# Fitting a nanobody to a dinitrogenase cofactor biosynthesis protein

A binder at this site has to cover two kinds of surface at once: strands bearing aromatic and aliphatic side chains, and an adjoining loop rich in carboxylates. A histidine and a lysine nearby complicate the choice of charge. The target is a dinitrogenase iron-molybdenum cofactor biosynthesis domain-containing protein from Methanobrevibacter arboriphilus.

Target sequence: MSYRIAVTSDDGEYVNQHFGQATHFLLFEVEDDGNYEYLGSVKNNPTCNSDEKNKSEQAIALIDDVSILITQNLGKKPLEICIEKGIKPIISYKAIDDALDQAISDYNQ

Starting nanobody (VHH): QVQLQESGGGLVQPGGSLRLSCAASGSTGDIVFMGWYRQPPGKQREWVATIFRGGTTYYADSVKGRFAISRDNAKNTVYLQMNDLKPEDTAVYYCNADSDTSESWGQGTQVTVSS

Modelled complex:
């Protein structure tokens, strides 16, 4: 069964964004054999009038089809939303390929 | 605030090569990534390749090993080298630039692969 991973990054190389400041989600699809492919990015553009709760809900709605979110940091409110939606958060500062490899290895267990 | 101009399209035989160029001007310092999309006749626009400001590249499976995206920082220009072209590569190719706050598109350049 394939599944998707979102990574907060604006350089394409490292997990280099905190969730609360993330401007881009990089999306990856993981195949049954554990190989992954990049699907593209989704821009996170919270509205000017959104409060912090609404910003977290809007951001996670952009990735509500993923199984895993990899990010540098995740506050209490977005963590609660991830739990409610069945999204596993992973905190990482690693290179994206290393973070993906670790997340995929753990997910297959 | 970023203006994009594509060039390099044309008619080529199957197996041939073309190099597309995308020159960026304006507020280019905030660009996070640039890339190429294509719209085949009668189909939806599809992603082709992306290059991030850090140099990392990604490709659609349909073009891996045949296409190469690159950047010349001195010219603020991104290139798409297209080798081993196939009729299914026929499309209007669009350059795209993405920043934290905005997204810019070129007007497109036609690539036709026909025997």
């Amino acid at each position: 069964m394939s599944y998707r991973i979102a990574v907060t990054s604006d350089d394409g190389e490292y997990v280099n964004q905190h969730f609360g400041q993330a401007t881009h989600f990089l999306l990856f699809e993981v195949e049954d054999d554990g190989n992954y492919e990049y699907l593209g990015s989704v821009k996170n553009n919270p509205t000017c009038n959104s409060d912090e709760k609404n910003k977290s809900e809007q951001a996670i709605a952009l990735i509500d089809d993923v199984s895993i979110l990899i990010t540098q940091n995740l506050g209490k409110k977005p963590l609660e939303i991830c739990i409610e939606k069945g999204i596993k958060p992973i905190i990482s500062y690693k290179a994206i390929d290393d973070a993906l490899d670790q997340a995929i290895s753990d997910y297959n267990q | 605030q970023v203006q994009l101009q594509e060039s390099g399209g044309g008619l080529v035989q199957p197996g041939g090569s073309l190099r597309l160029s995308c020159a960026a001007s304006g507020s280019t310092g905030d660009i996070v990534f640039m890339g190429w999309y294509r719209q085949p006749p009668g189909k939806q626009r599809e992603w082709v390749a992306t290059i991030f400001r850090g140099g990392t590249t990604y490709y659609a499976d349909s073009v891996k090993g045949r296409f190469a995206i690159s950047r010349d920082n001195a010219k603020n220009t991104v290139y798409l080298q297209m080798n081993d072209l196939k009729p299914e590569d026929t499309a209007v190719y669009y350059c795209n630039a993405d920043s934290d706050t905005s997204e810019s598109w070129g007007q497109g350049t036609q690539v036709t692969v026909s025997s």

All structures and binding effects here are computed, and none was measured in an experiment. Numbering is sequential along each chain and follows no antibody scheme. Substitutions are always in the nanobody, and each step modifies the best design so far.

## 1. F33N+D100E

F33 in CDR1 rests against target S41. D100 in CDR3 hydrogen-bonds to target T23 but lies near the like-charged target D10.

The predicted effect is negative, and the variant has no reliable docked structure. Losing an aromatic ring could be responsible, as could lengthening an acid near another acid.

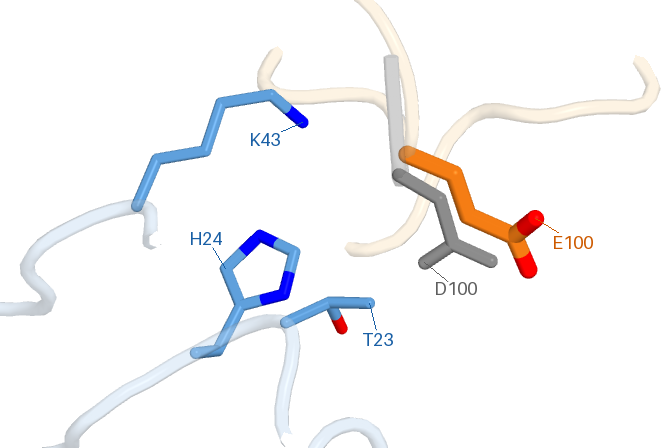
D100E by target T23, H24 and K43, with the old side chain gray, the new one orange and target residues blue. Here and below, any dashes link polar atoms that lie close in one sampled model; the text follows the consensus of the predictions, so the two can differ.

## 2. F52Y+G54D+Y58F+D98G

In CDR2, F52 contacts target D11, G12, L26 and Y38, while G54 skims target D11 and E13. Y58 hydrogen-bonds to the target's G12 backbone and leans on its F28 and Y38. D98 in CDR3 has a hydrogen bond to target H24 and a salt bridge to target K43.

This variant underperforms in silico, and its placement is uncertain. It removes the Y58 hydroxyl and the D98 carboxylate and puts an acid beside the acidic loop, so several explanations are possible.

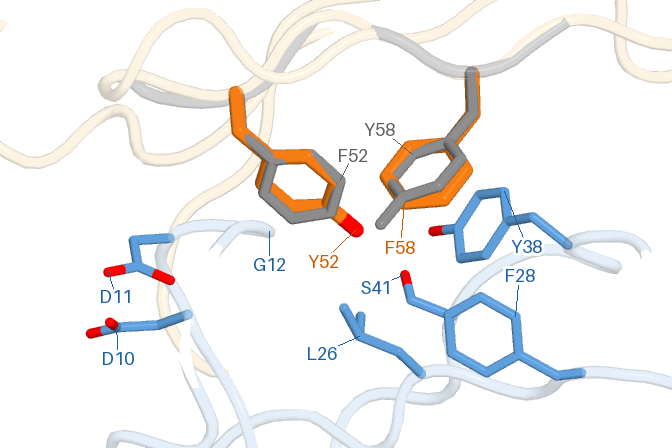
F52Y and Y58F laid onto the earlier design's pose, with target D10, D11, G12, L26, F28, Y38 and S41.

## 3. D98N

The aspartate that pairs with target H24 and K43 becomes an amide of similar shape.

Predicted affinity is lower, with no trustworthy binding mode to inspect. Asparagine can hydrogen-bond but cannot form a salt bridge, which suggests that the charge matters in the starting design.

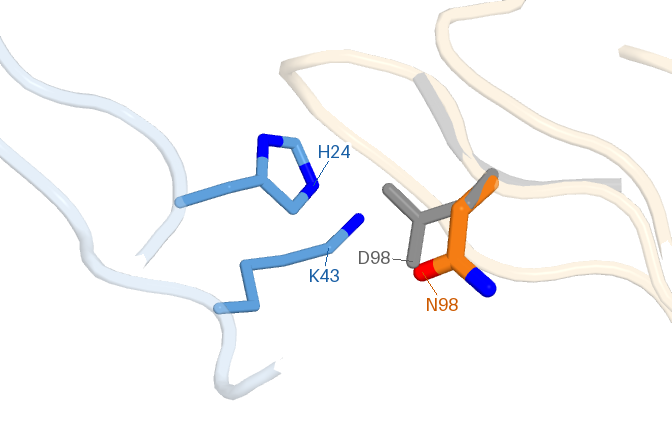
D98N beside target H24 and K43.

## 4. V32L+T56V

V32 in CDR1 touches target D10 and H24, and T56 in CDR2 sits against target G12.

The modelled interaction gets stronger, and both substitutions carry forward. L32 retains the contact with target D10, and V56 reaches target E13. Nanobody F33 now meets target H24, while F52 gains target D10 and loses Y38. Added nonpolar surface may seat the loops better, though this step cannot divide the credit.

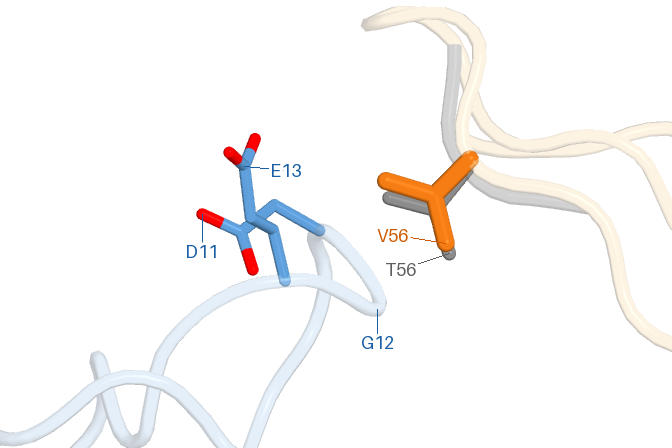
T56V against target D11, G12 and E13.

## 5. D98A+S99E

D98 still engages target H24 and K43, and its CDR3 neighbor S99 makes a backbone hydrogen bond to that lysine.

The pair scores below the best design so far. A98 merely touches target H24, E99 hardly engages, and nanobody D100 loses its hydrogen bond to target T23. Moving the acid along by one position apparently fails to replace these polar links.

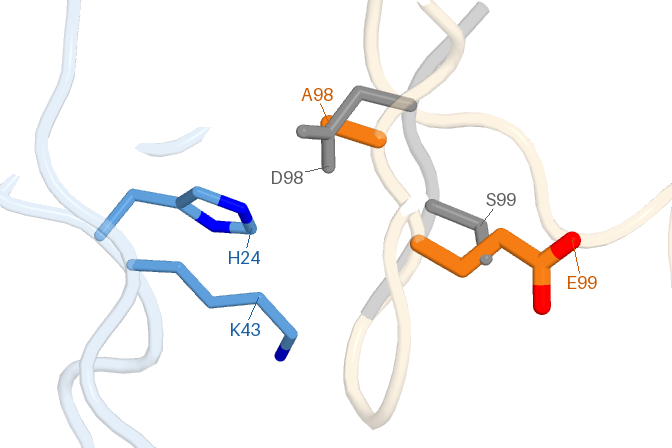
D98A and S99E near target H24 and K43.

## 6. T57I

T57 lies in CDR2 and has no consistent contact with the target.

The predicted effect is neutral, so threonine stays. Isoleucine also makes no lasting contact, in keeping with a side chain outside the interface.

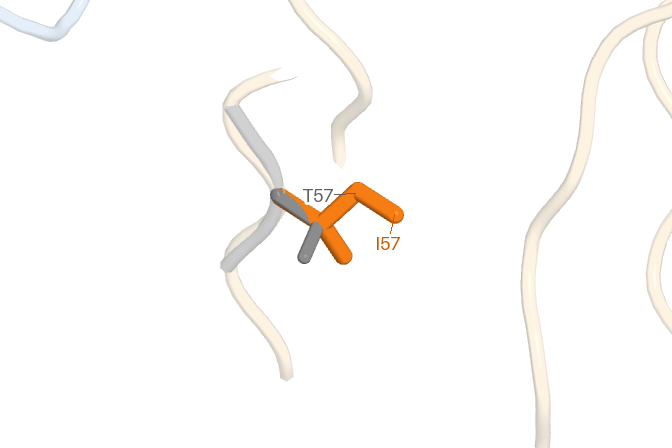
T57I, with no target residue close enough to draw.

## 7. D100A

D100 hydrogen-bonds to target T23 while holding a negative charge close to target D10.

Alanine outperforms aspartate in silico and is carried forward. It still contacts target T23, without the hydrogen bond. Relief from charge repulsion probably outweighs the lost bond.

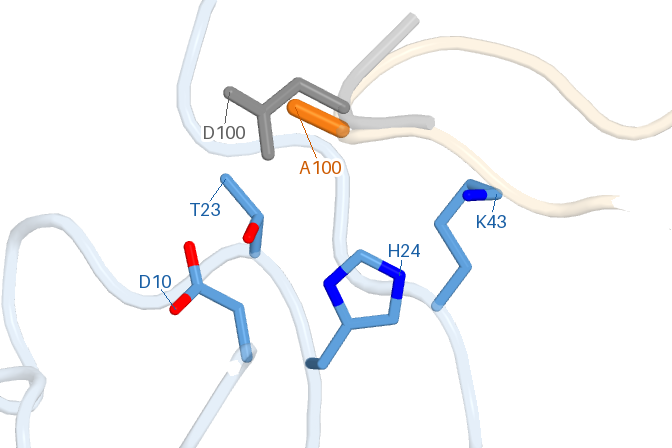
D100A among target D10, T23, H24 and K43.

## 8. F33Q+F52K+Y58L+A100H

F33 touches target H24, F52 covers target D10, D11, G12 and L26, Y58 engages target G12, F28 and Y38, and A100 meets target T23.

Predicted affinity is far lower, and no dependable complex emerges. Removing three aromatic rings together plausibly strips away too much contact surface, even with a lysine offered to the acidic loop. No single substitution can be blamed.

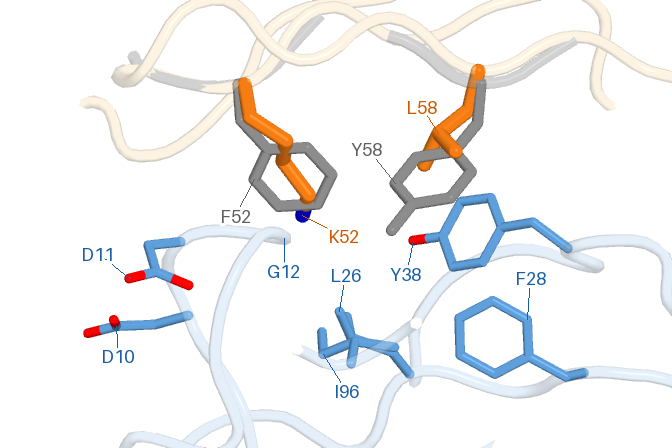
F52K and Y58L laid onto the earlier design's pose, with target D10, D11, G12, L26, F28, Y38 and I96.

## 9. T50I+S102G

T50 in CDR2 only brushes target Y38. S102 in CDR3 hydrogen-bonds through its backbone to target K43.

The modelled interaction gets much weaker. I50 makes fuller contact with target Y38, but G102 loses the bond to target K43. Glycine may loosen CDR3, or isoleucine may crowd its neighbors; the contacts alone do not account for so large a drop.

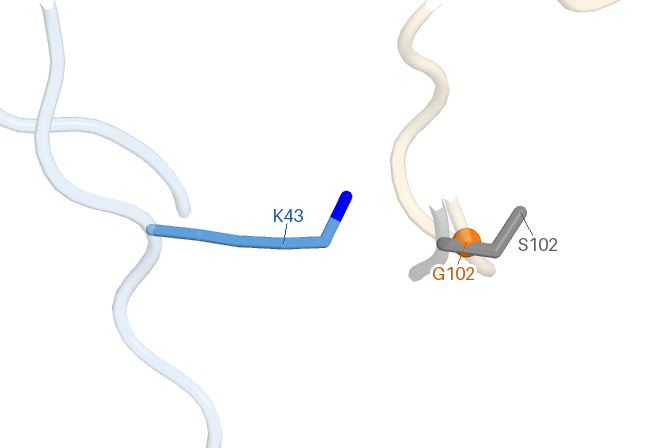
S102G next to target K43.

## 10. Y58R

The tyrosine lies against target G12, F28 and Y38 and hydrogen-bonds to the G12 backbone.

Arginine scores below it. R58 preserves the hydrogen bond and the contacts with both target rings, and even adds a salt bridge to target D97, but no longer packs against G12. A rigid ring probably fills this spot better than a flexible, charged chain.

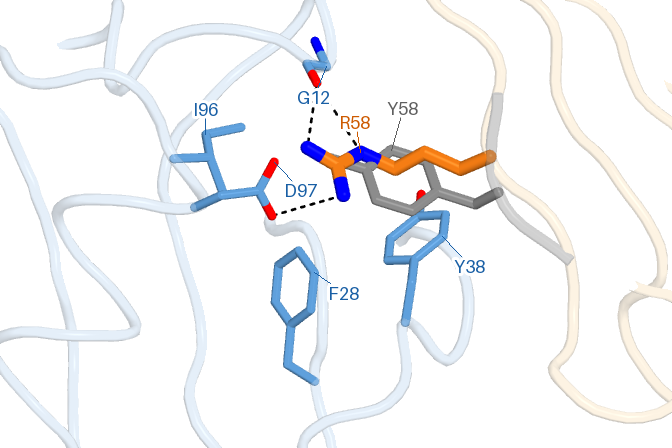
Y58R with target G12, F28, Y38, I96 and D97.

## 11. L32V

L32, which contacts target D10, returns to the starting valine.

The predicted effect is negative. V32 regains target H24, and nanobody F52 and R53 pick up some contacts. However, F33 loses target H24, F52 loses target D10, and Y58 loses its bond to the target's G12 backbone. This reversal isolates a benefit of leucine, which may lie in how it positions the aromatic residues.

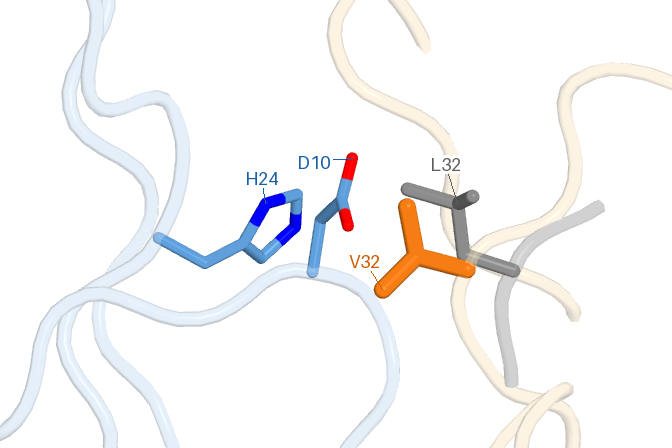
L32V beside target D10 and H24.

## 12. F33L+F52W

F33 rests on target H24, and F52 spans target D10, D11, G12 and L26.

The variant underperforms in silico by a wide margin. W52 reaches further, adding target H24, S41 and a hydrogen bond to Y38, and nanobody R53 forms a salt bridge with target D10. Yet L33 only grazes the surface, and Y58 lets go of target G12. The larger indole may push the loop out of register, although losing the F33 ring could also contribute.

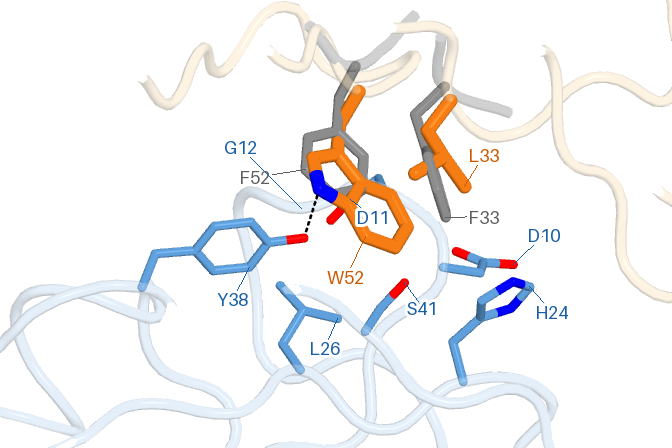
F52W and F33L with target D10, D11, G12, H24, L26, Y38 and S41.

## 13. E103D

E103 in CDR3 makes only glancing contact with target K43.

Predicted affinity is essentially unchanged, and glutamate stays. The shorter D103 has no persistent target contact, so the original one probably contributes little.

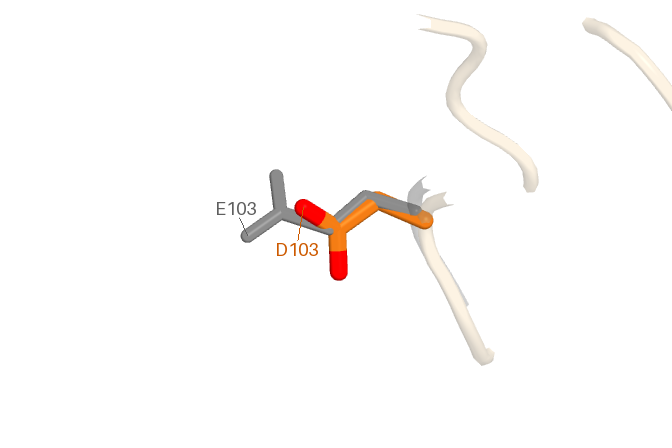
E103D, with no target residue near enough to show.

## 14. D30E+G54N+D98N+A100H

Neither D30 in CDR1 nor G54 in CDR2 steadily touches the target. D98 pairs with target H24 and K43, and A100 contacts target T23.

The predicted effect is positive, and all four substitutions carry forward. E30 stays out of contact, while N54 hydrogen-bonds to target E13 and the D11 backbone. N98 keeps a hydrogen bond to target H24 but gives up the salt bridge. H100 hydrogen-bonds to target D10, touches T23 and makes a backbone bond to K43, as nanobody S99 loses its own. Framework W47 gains target L39 and G40.

Hydrogen-bond donors facing the acidic loop are a plausible source of the gain, though no substitution is isolated. D98N alone was unfavorable in step 3, so its cost is either offset here or dependent on its surroundings.

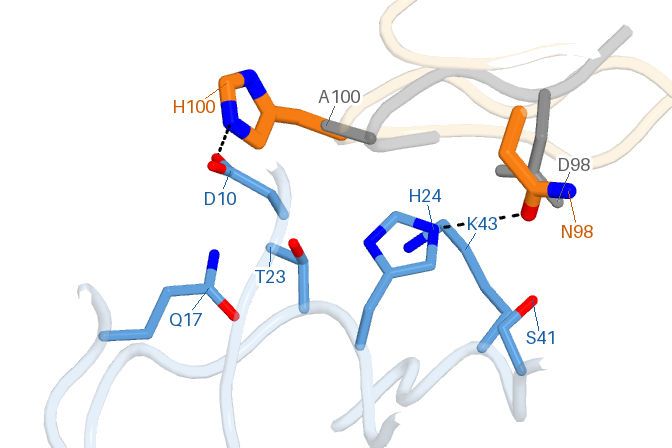
A100H and D98N with target D10, Q17, T23, H24, S41 and K43.

## 15. T57I

The substitution from step 6 is tried in the current background, where T57 still has no steady target contact.

This time the modelled interaction gets stronger, and isoleucine is kept. I57 itself stays off the target, but neighboring V56 recovers a contact with target G12 that was lost in step 14. An indirect effect on CDR2 shape is possible, though the contacts explain little.

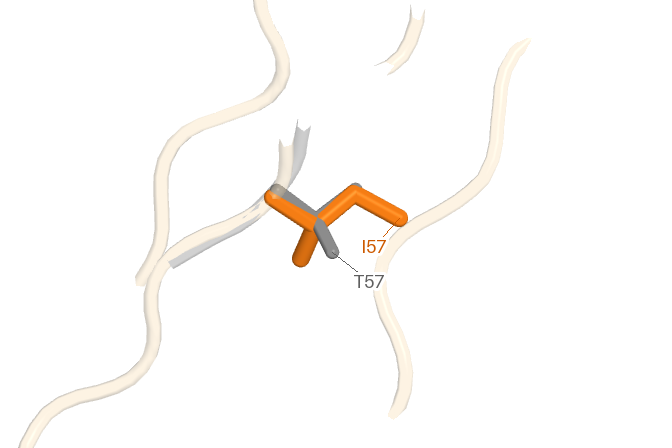
T57I, again with no target residue within drawing range.

## 16. Y58V

Y58 continues to bridge the target's G12 backbone and its F28 and Y38 rings.

Valine scores far below tyrosine, which stays. V58 touches only target Y38, while nanobody F52 loses target L26 and V56 loses target G12 and E13. Tyrosine therefore seems to support the seating of CDR2 as a whole.

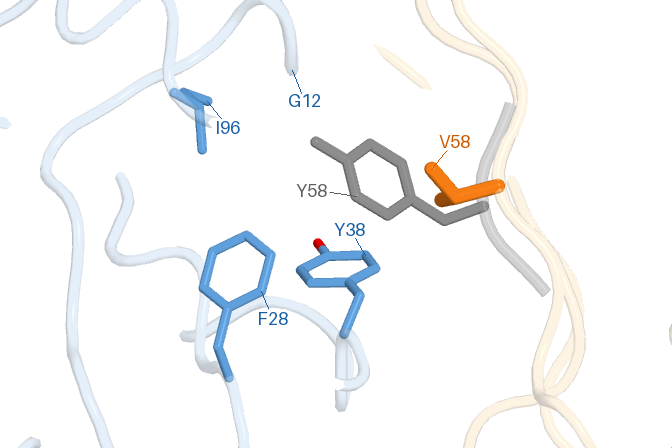
Y58V with target G12, F28, Y38 and I96.

## The resulting design

The best design overall comes from step 15 and carries D30E+V32L+G54N+T56V+T57I+D98N+D100H. Its predicted affinity is far higher than that of the starting nanobody, and its interface is modelled with confidence.

Final sequence: QVQLQESGGGLVQPGGSLRLSCAASGSTGEILFMGWYRQPPGKQREWVATIFRNGVIYYADSVKGRFAISRDNAKNTVYLQMNDLKPEDTAVYYCNANSHTSESWGQGTQVTVSS

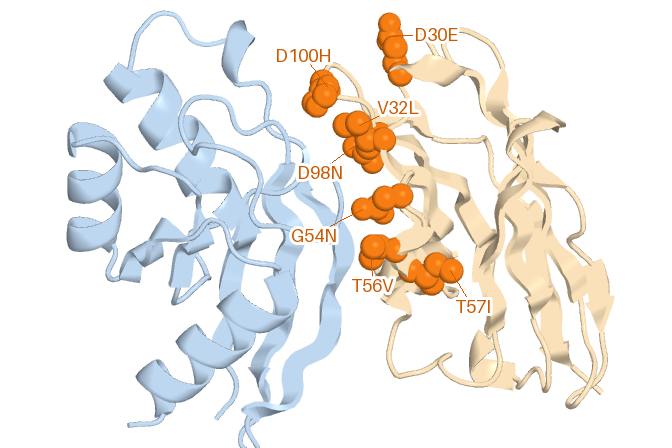
The final complex, with the target pale blue, the nanobody pale orange and side chains that differ from the start as orange spheres.

## What this target wants

The predictions favor an aromatic core, most clearly nanobody Y58, which combines a hydrogen bond to the target's G12 backbone with ring contacts to its F28 and Y38. F52 over the target's loop and L26, and F33 against its H24 and S41, also look worth keeping, although they were only changed in combinations. Framework W47 extends the interface along target Y38, L39 and G40. Leucine is preferred to valine at nanobody position 32, and V56 with I57 suits the final CDR2.

Around this core, the best model uses hydrogen-bonding side chains that carry no negative charge: N54 toward target D11 and E13, N98 toward target H24, and H100 toward target D10. These are supported only as a group.

The predictions argue against an acid at position 100, a small or flexible replacement for Y58, and removing the charge at position 98 with no other change. Extra contacts are not enough in themselves, since the variants containing R58 and W52 both make new bonds and still have lower predicted affinity.